Interviewer: A tyrosine with both a ring to lean on and a hydroxyl to hydrogen-bond with sits on a helix of Fur, the bacterial ferric uptake regulator. Fur is our target, and a 66-residue minibinder is our starting point.

Target: MEGRIGRIKAQLHDASYKLTPQREATVRVLLENEKDHLSAEEVFLRVKDIAPDTGLATVYRTLELLTELRVVDKINFGDGVSRYDLRQEGAKHFHHHLVCLECGSVEEIQEDLLEDVEKIVESKWNFLVKDHRLTFQGICANCRQKSKKE

Starting binder: NLEKEIKIRILKRLYKRAISILFRMLDEIDYSGRSEEESERDENEVLRMMDEVDRYFNEELRRIKA

The two are predicted to dock like this:
Amino acid sequence: MEGRIGRIKAQLHDASYKLTPQREATVRVLLENEKDHLSAEEVFLRVKDIAPDTGLATVYRTLELLTELRVVDKINFGDGVSRYDLRQEGAKHFHHHLVCLECGSVEEIQEDLLEDVEKIVESKWNFLVKDHRLTFQGICANCRQKSKKE
Amino acid sequence: NLEKEIKIRILKRLYKRAISILFRMLDEIDYSGRSEEESERDENEVLRMMDEVDRYFNEELRRIKA
Repeated sequence: MEGRIGRIKAQLHDASYKLTPQREATVRVLLENEKDHLSAEEVFLRVKDIAPDTGLATVYRTLELLTELRVVDKINFGDGVSRYDLRQEGAKHFHHHLVCLECGSVEEIQEDLLEDVEKIVESKWNFLVKDHRLTFQGICANCRQKSKKE
Repeated sequence: NLEKEIKIRILKRLYKRAISILFRMLDEIDYSGRSEEESERDENEVLRMMDEVDRYFNEELRRIKA
């Protein structure tokens, strides 16, 4: 945890921003809940537990700043609620996601499934790909198993 | 005392509902087909309301605890 915070601090510093105590509290919540795909409201409620003086607008502005700097990815899984995930260090793209339409589970795919597709895009359209996003919506293994037992 | 505990519980519940509404309003801001100035104005309006809600909650909490 502390090593990641130090590297995020360096990223902010490189963009002429400081990791203030309020911003640090937000980063810590994201790190502690990395698999939970938190909304801004959920982030705020957890930030209040560790930094009670942090305001609503401060948390929102911090999330938007981290998104602009590509420290965090802002996603919507189809429910109209924006959610925030820390981008993994060294990742060239946003993680791919599997969303189960039955139970709502979200699973991350660490493999870059579009690497070859990116090469085709760059070659055929002379376009420099900087990032991409891929989300599959379907039925997870657990829900498929429940269906087969019936 | 018990009376103060009940008042604080009610205040926290109202606060939680207010912040849920405010974050939903931010999510609903329409950026398509609109100028940056219009979208930013709407966003800043919600952010001002957030500051007001925070101030009201903190002032009322202090008053109850005093």

How do they meet?

Designer: Two binder helices lie against that tyrosine, Fur's Y60, and a greasy patch including F44 and L56, with charged and polar groups around the rim. Every structure and outcome here is computed, so however reasonable it sounds, none is a measurement. Each design is compared with the parent sequence, meaning the best so far.

Interviewer: Consider Y to Q at position 15 with S to D at position 20. On the first helix, Y15 rests on Fur's F44 and S20 hydrogen-bonds to its E41. Does this raise, lower or preserve binding?

Designer: Lowers it sharply, by prediction, and no reliable placement emerges. Losing an aromatic contact and putting an acid beside E41 could each contribute.

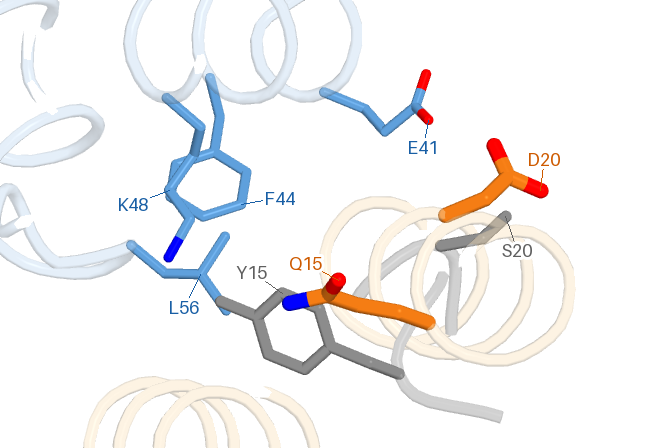
Y to Q at position 15 and S to D at position 20 near Fur's E41 and F44, with old side chains gray, new ones orange and target residues blue. Here and below, any dashes link polar atoms that lie close in one sampled model; the text counts only contacts that most of the models share.

Interviewer: On the second helix, L47 touches Fur's A57, Y60 and R61. Is L to F at position 47 an upgrade or a downgrade?

Designer: A predicted downgrade. Phenylalanine keeps those neighbors, but the binder's E43 loses its hold on Y60, perhaps crowded out by the ring.

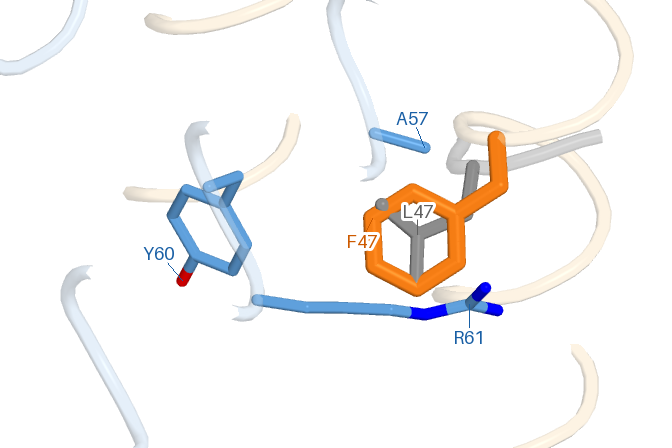
L to F at position 47, beside Fur's A57, Y60 and R61.

Interviewer: I19 meets Fur's F44, L45 and L56, while E43 lies against Y60 and hydrogen-bonds to it. Will I to L at position 19 with E to Q at position 43 engage the target more strongly?

Designer: No, less strongly in the model. L19 misses L45 and Q43 only grazes Y60 and R61. The binder's D30 takes over bonding to Y60, but its Y15, S20 and D54 all lose interactions. Either mutation could be responsible.

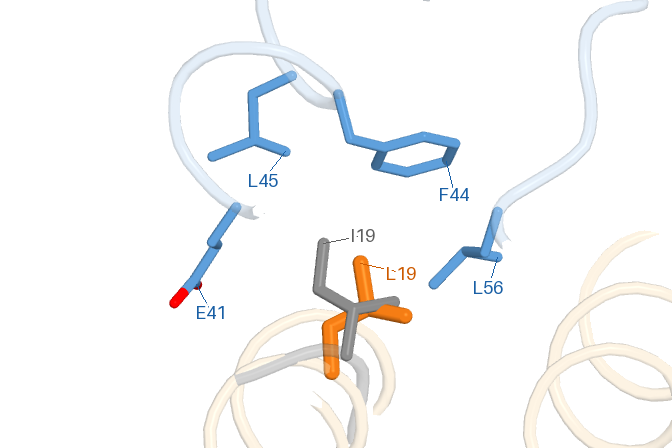
I to L at position 19, with Fur's F44, L45 and L56.

Interviewer: D27 hydrogen-bonds to S82 in a Fur loop. Is D to Y at position 27 likely to gain or lose affinity?

Designer: It is predicted to lose affinity. Tyrosine leans on Fur's V81, but the S82 bond disappears, as does the binder's S20 bond to E41. The loop seems to prefer a small polar partner.

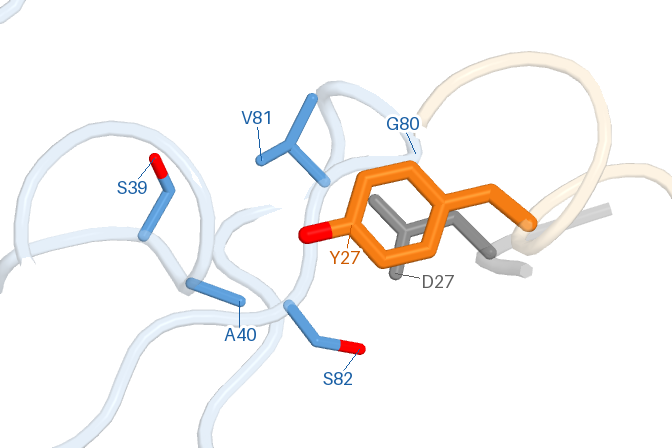
D to Y at position 27, near Fur's V81 and S82.

Interviewer: Consider L to R at position 14 with S to R at position 20. L14 has no lasting contact with Fur, and S20 bonds to its E41. What happens to binding?

Designer: Predicted binding rises, and this becomes the parent sequence. R20 lies along E41 and forms a salt bridge, while R14 stays clear of Fur. That charge pair is the likelier cause, though neither mutation appears alone.

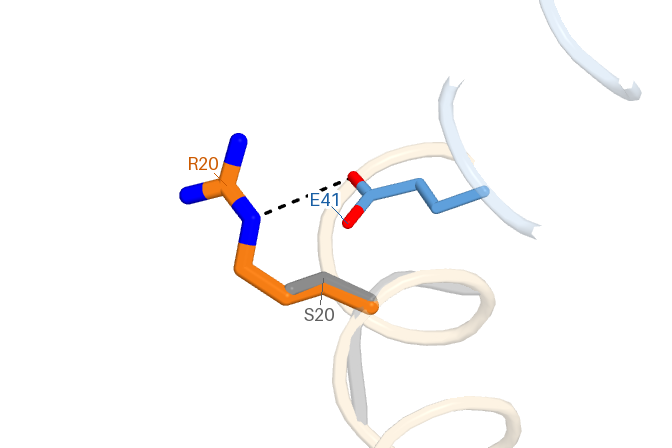
S to R at position 20, beside Fur's E41.

Interviewer: In this parent sequence, L47 touches Fur's A57 and Y60. Is L to F at position 47 an upgrade here, or a downgrade?

Designer: A large predicted downgrade. The ring also reaches R61, and the binder's D27 pairs with Fur's K74, but E43 again loses Y60. The extra bulk apparently costs more than it adds.

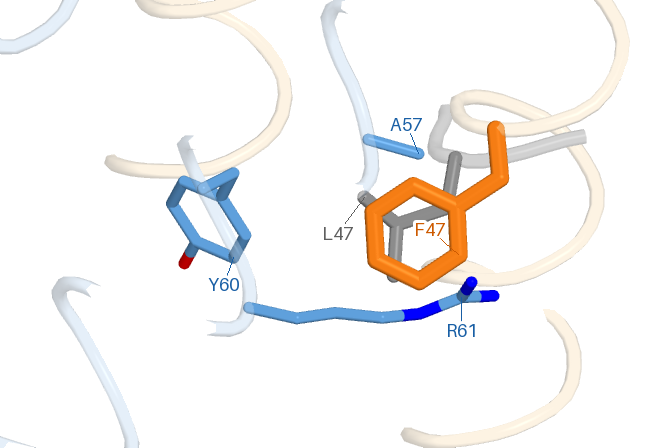
L to F at position 47, with Fur's A57, Y60 and R61.

Interviewer: I19 now sits against Fur's F44 and L56. Will I to A at position 19 make the binder engage more strongly?

Designer: Yes, more strongly by prediction, so it joins the parent sequence. Alanine touches only F44, but the binder's Y15 gains Fur's K48 and L56, and its V53 also reaches L56. A smaller side chain probably lets its neighbors settle closer.

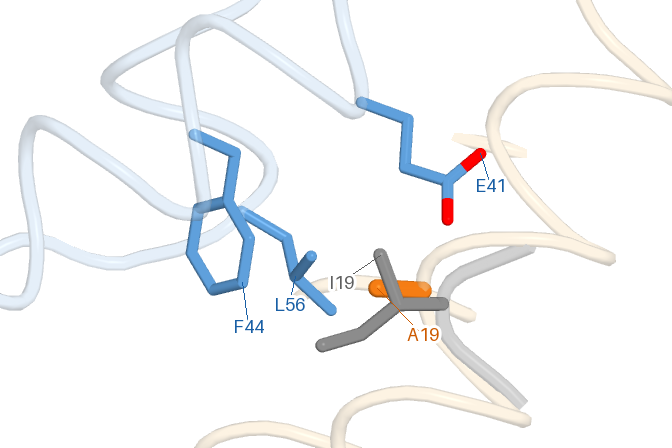
I to A at position 19, near Fur's F44 and L56.

Interviewer: F23 nestles among Fur's A40, E41, F44, L56 and Y60, and L26 also touches Y60. Assess F to W at position 23 with L to T at position 26.

Designer: Likely to lose a great deal of affinity. W23 reaches Fur's V59 but gives up F44, T26 stays on Y60, and the binder's D27 slips off V81. Tryptophan may fit the hollow poorly, though threonine could share the blame.

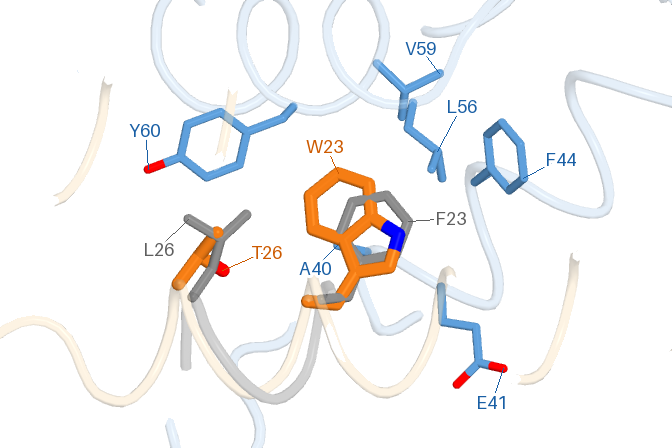
F to W at position 23 and L to T at position 26, with Fur's F44, V59 and Y60.

Interviewer: D27 now touches Fur's V81 and bonds to both the backbone and side chain of S82. Does D to Y at position 27 raise, lower or preserve binding?

Designer: Lowers it, in the prediction. Tyrosine covers V81 and S82 and bonds to the backbone of Fur's A40, which seems a poor trade for the aspartate's bonds to the loop.

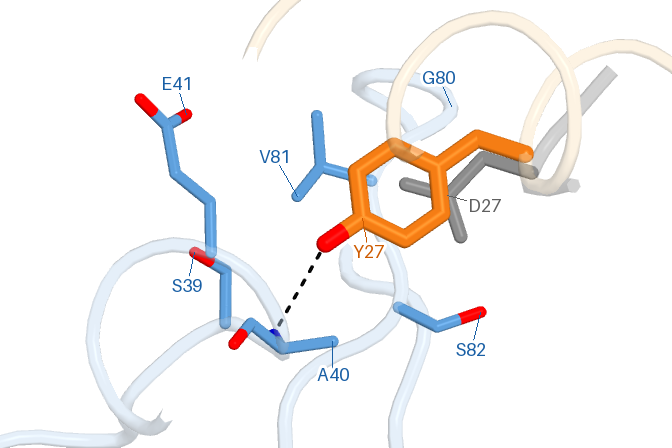
D to Y at position 27, with Fur's A40, V81 and S82.

Interviewer: Take D to Y at position 27 together with F to Y at position 57. D27 holds that loop, and the binder's F57 has no consistent partner on Fur. Upgrade or downgrade?

Designer: A computed downgrade. Y27 meets V81 and the A40 backbone, while Y57 stays off the target. The missing S82 bonds remain the simplest explanation.

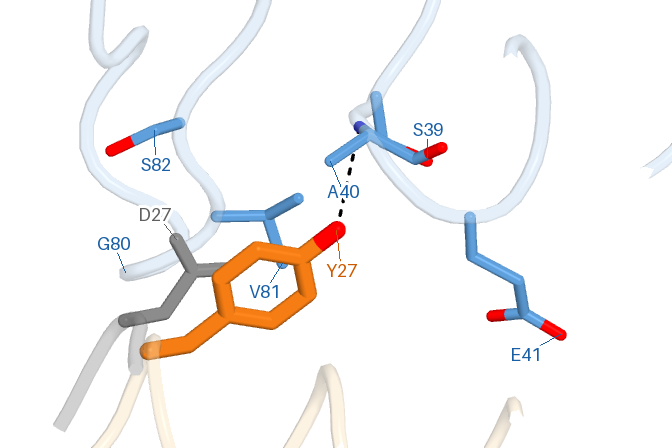
D to Y at position 27, shown against Fur's A40, V81 and S82.

Interviewer: Y15 lies across Fur's F44, K48 and L56. Will Y to L at position 15 strengthen engagement?

Designer: No, it is modelled as about equally strong, and the parent sequence stays. Leucine keeps only F44, while the binder's F57 picks up K48 and its Y31 bonds to Fur's N76. Those gains may compensate, so a ring looks optional here.

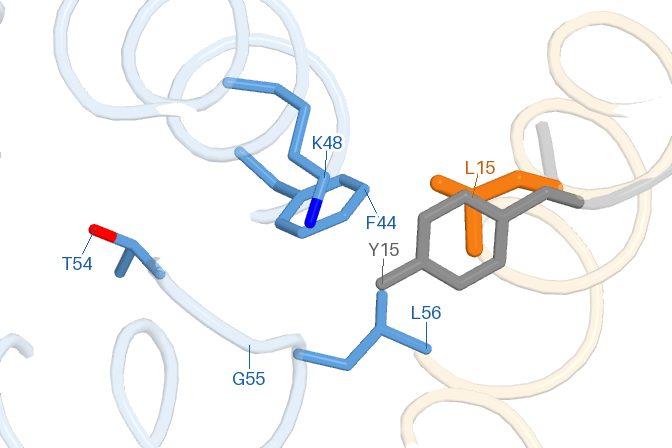
Y to L at position 15, near Fur's F44, K48 and L56.

Interviewer: A19 touches Fur's F44. D54, on the second helix, rests on Fur's G55 and L56 and hydrogen-bonds to the L56 backbone. Assess A to L at position 19 with D to Y at position 54.

Designer: Expect a heavy loss of affinity, with no dependable bound arrangement. Leucine refills the space alanine opened and tyrosine removes a carboxylate from the backbone; either might be costly.

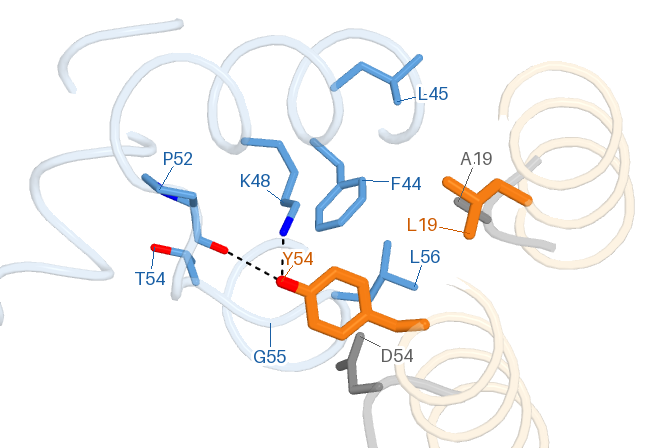
A to L at position 19 and D to Y at position 54, with Fur's F44, G55 and L56.

Interviewer: Consider E to H at position 43 with L to Y at position 47. E43 bonds to Fur's Y60, close to the similarly charged E64, and L47 touches A57 and Y60. Which way does binding move?

Designer: Down, by prediction. H43 hardly reaches Y60, and Y47 meets Y60 and R61 but leaves A57. The binder's D30 bonds to Y60 and K74, yet that apparently cannot replace the original fit.

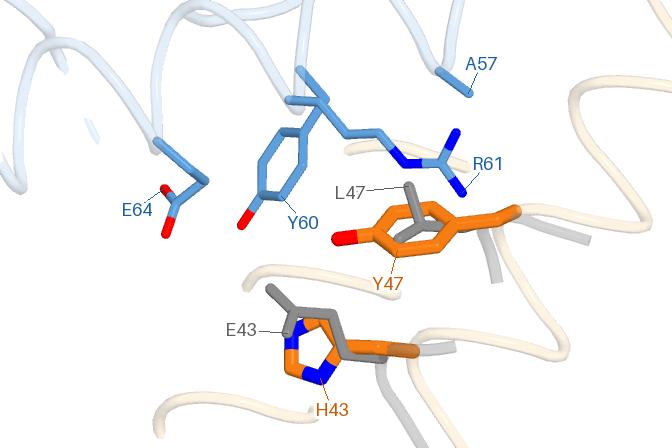
E to H at position 43 and L to Y at position 47, with Fur's A57, Y60, R61 and E64.

Interviewer: F23 fills the hollow between Fur's F44, L56 and Y60, and D54 holds the L56 backbone. Is F to I at position 23 with D to E at position 54 an upgrade or a downgrade?

Designer: A severe predicted downgrade, without a trustworthy docked position. Isoleucine may underfill the hollow and glutamate may overreach the backbone, but their effects cannot be separated.

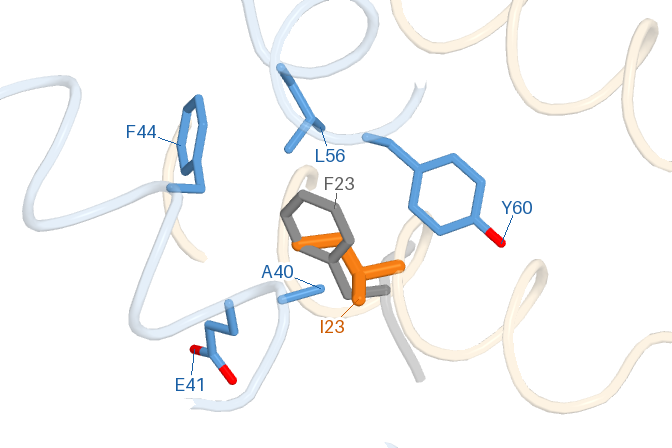
F to I at position 23, among Fur's A40, F44, L56 and Y60.

Interviewer: E43 and L47 both lean on Fur's Y60. Will E to D at position 43 with L to Q at position 47 tighten the interaction?

Designer: No, it is computed to be much weaker, and the binder shifts. D43 forms a salt bridge with Fur's R61, and Q47 bonds to the backbone of L56 and A57. Both abandon Y60, which the new polar links seem unable to make up for.

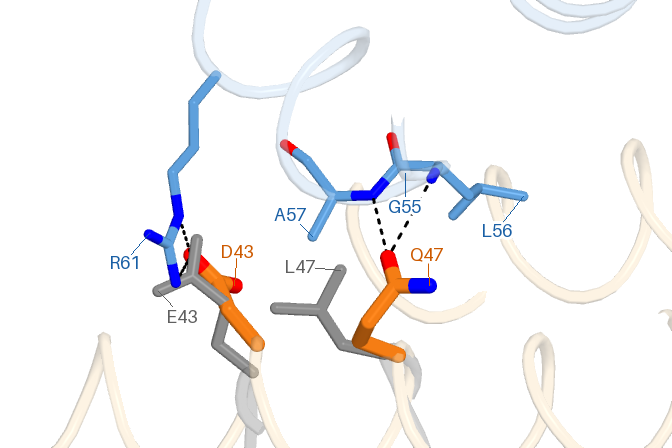
E to D at position 43 and L to Q at position 47 near Fur's L56, A57 and R61, with the old binder overlaid on the new pose.

Interviewer: Assess D to A at position 54 alone, where the aspartate meets Fur's G55 and bonds to the L56 backbone.

Designer: Likely to lose much affinity. Alanine makes no stable contact, and the binder's Y15 loses K48. This isolates D54 as important, probably because its carboxylate caps an exposed backbone NH at the start of a Fur helix.

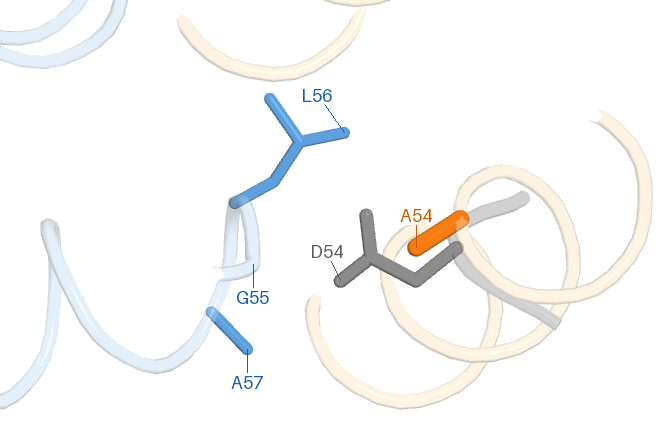
D to A at position 54, beside Fur's G55, L56 and A57.

Interviewer: Consider L to P at position 26 with D to W at position 54. L26 touches Fur's Y60, and D54 its G55 and L56. Is binding raised, lowered or preserved?

Designer: Greatly lowered in the prediction, with no convincing complex. Proline tends to break helices, and tryptophan cannot accept the backbone hydrogen bond, so both are suspect.

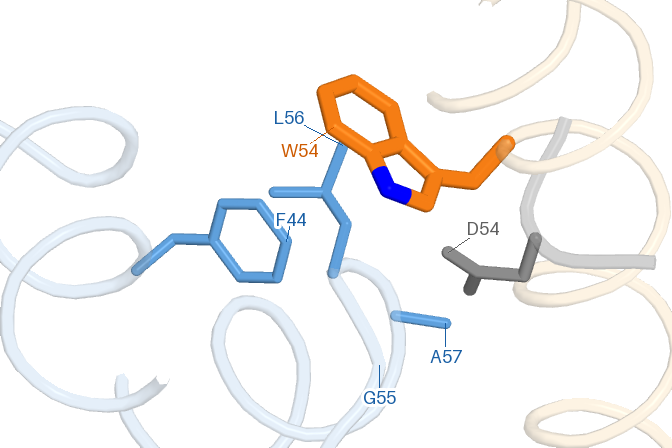
D to W at position 54, near Fur's F44, G55 and L56.

Interviewer: With L47 against Fur's A57 and Y60, is L to H at position 47 an upgrade or a downgrade?

Designer: A modelled downgrade. Histidine stays on Y60 and bonds to Fur's E64, but leaves A57, and the binder's E43 loses its bond to Y60. Leucine seems to fit while leaving E43 undisturbed.

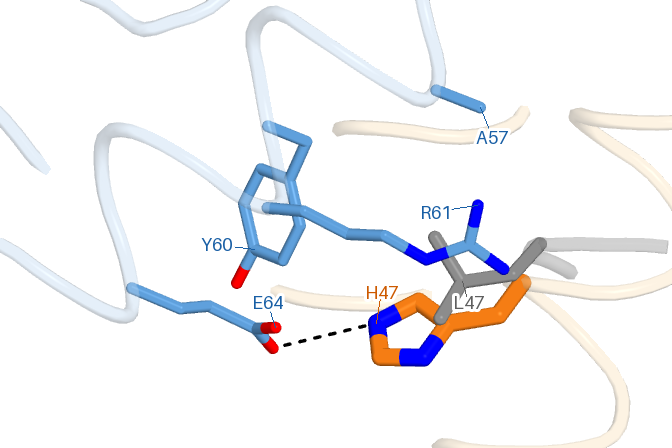
L to H at position 47, with Fur's A57, Y60 and E64.

Interviewer: Which design comes out best overall?

Designer: The one carrying L to R at position 14, I to A at position 19 and S to R at position 20. It is predicted to bind far better than the start, with a confidently modelled interface.

Final binder: NLEKEIKIRILKRRYKRAARILFRMLDEIDYSGRSEEESERDENEVLRMMDEVDRYFNEELRRIKA

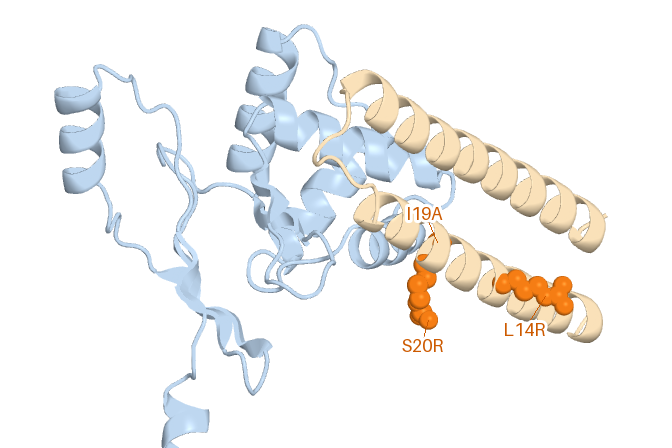
The final complex, with Fur pale blue, the binder pale orange and side chains that differ from the start as orange spheres.

Interviewer: What does this target want from a binder?

Designer: The predictions favor a fitted hydrophobic center. The binder's F23 sits among Fur's F44, L56 and Y60, supported by L26, L47 and M50. Position 19 does best small, and position 15 accepts tyrosine or leucine against F44.

Around that center, they favor precise polar partners: D54 for Fur's L56 backbone, D27 for its S82, E43 for its Y60, and probably R20 for its E41. The evidence is firmest for A19, D27, L47 and D54, each examined through single mutations.

They argue against rings at position 47, tyrosine at position 27 and any loss of the aspartate at position 54. Paired mutations also suggest caution about replacing F23 or placing an acid opposite Fur's E41. Here, an added contact seldom pays when it displaces an existing hydrogen bond.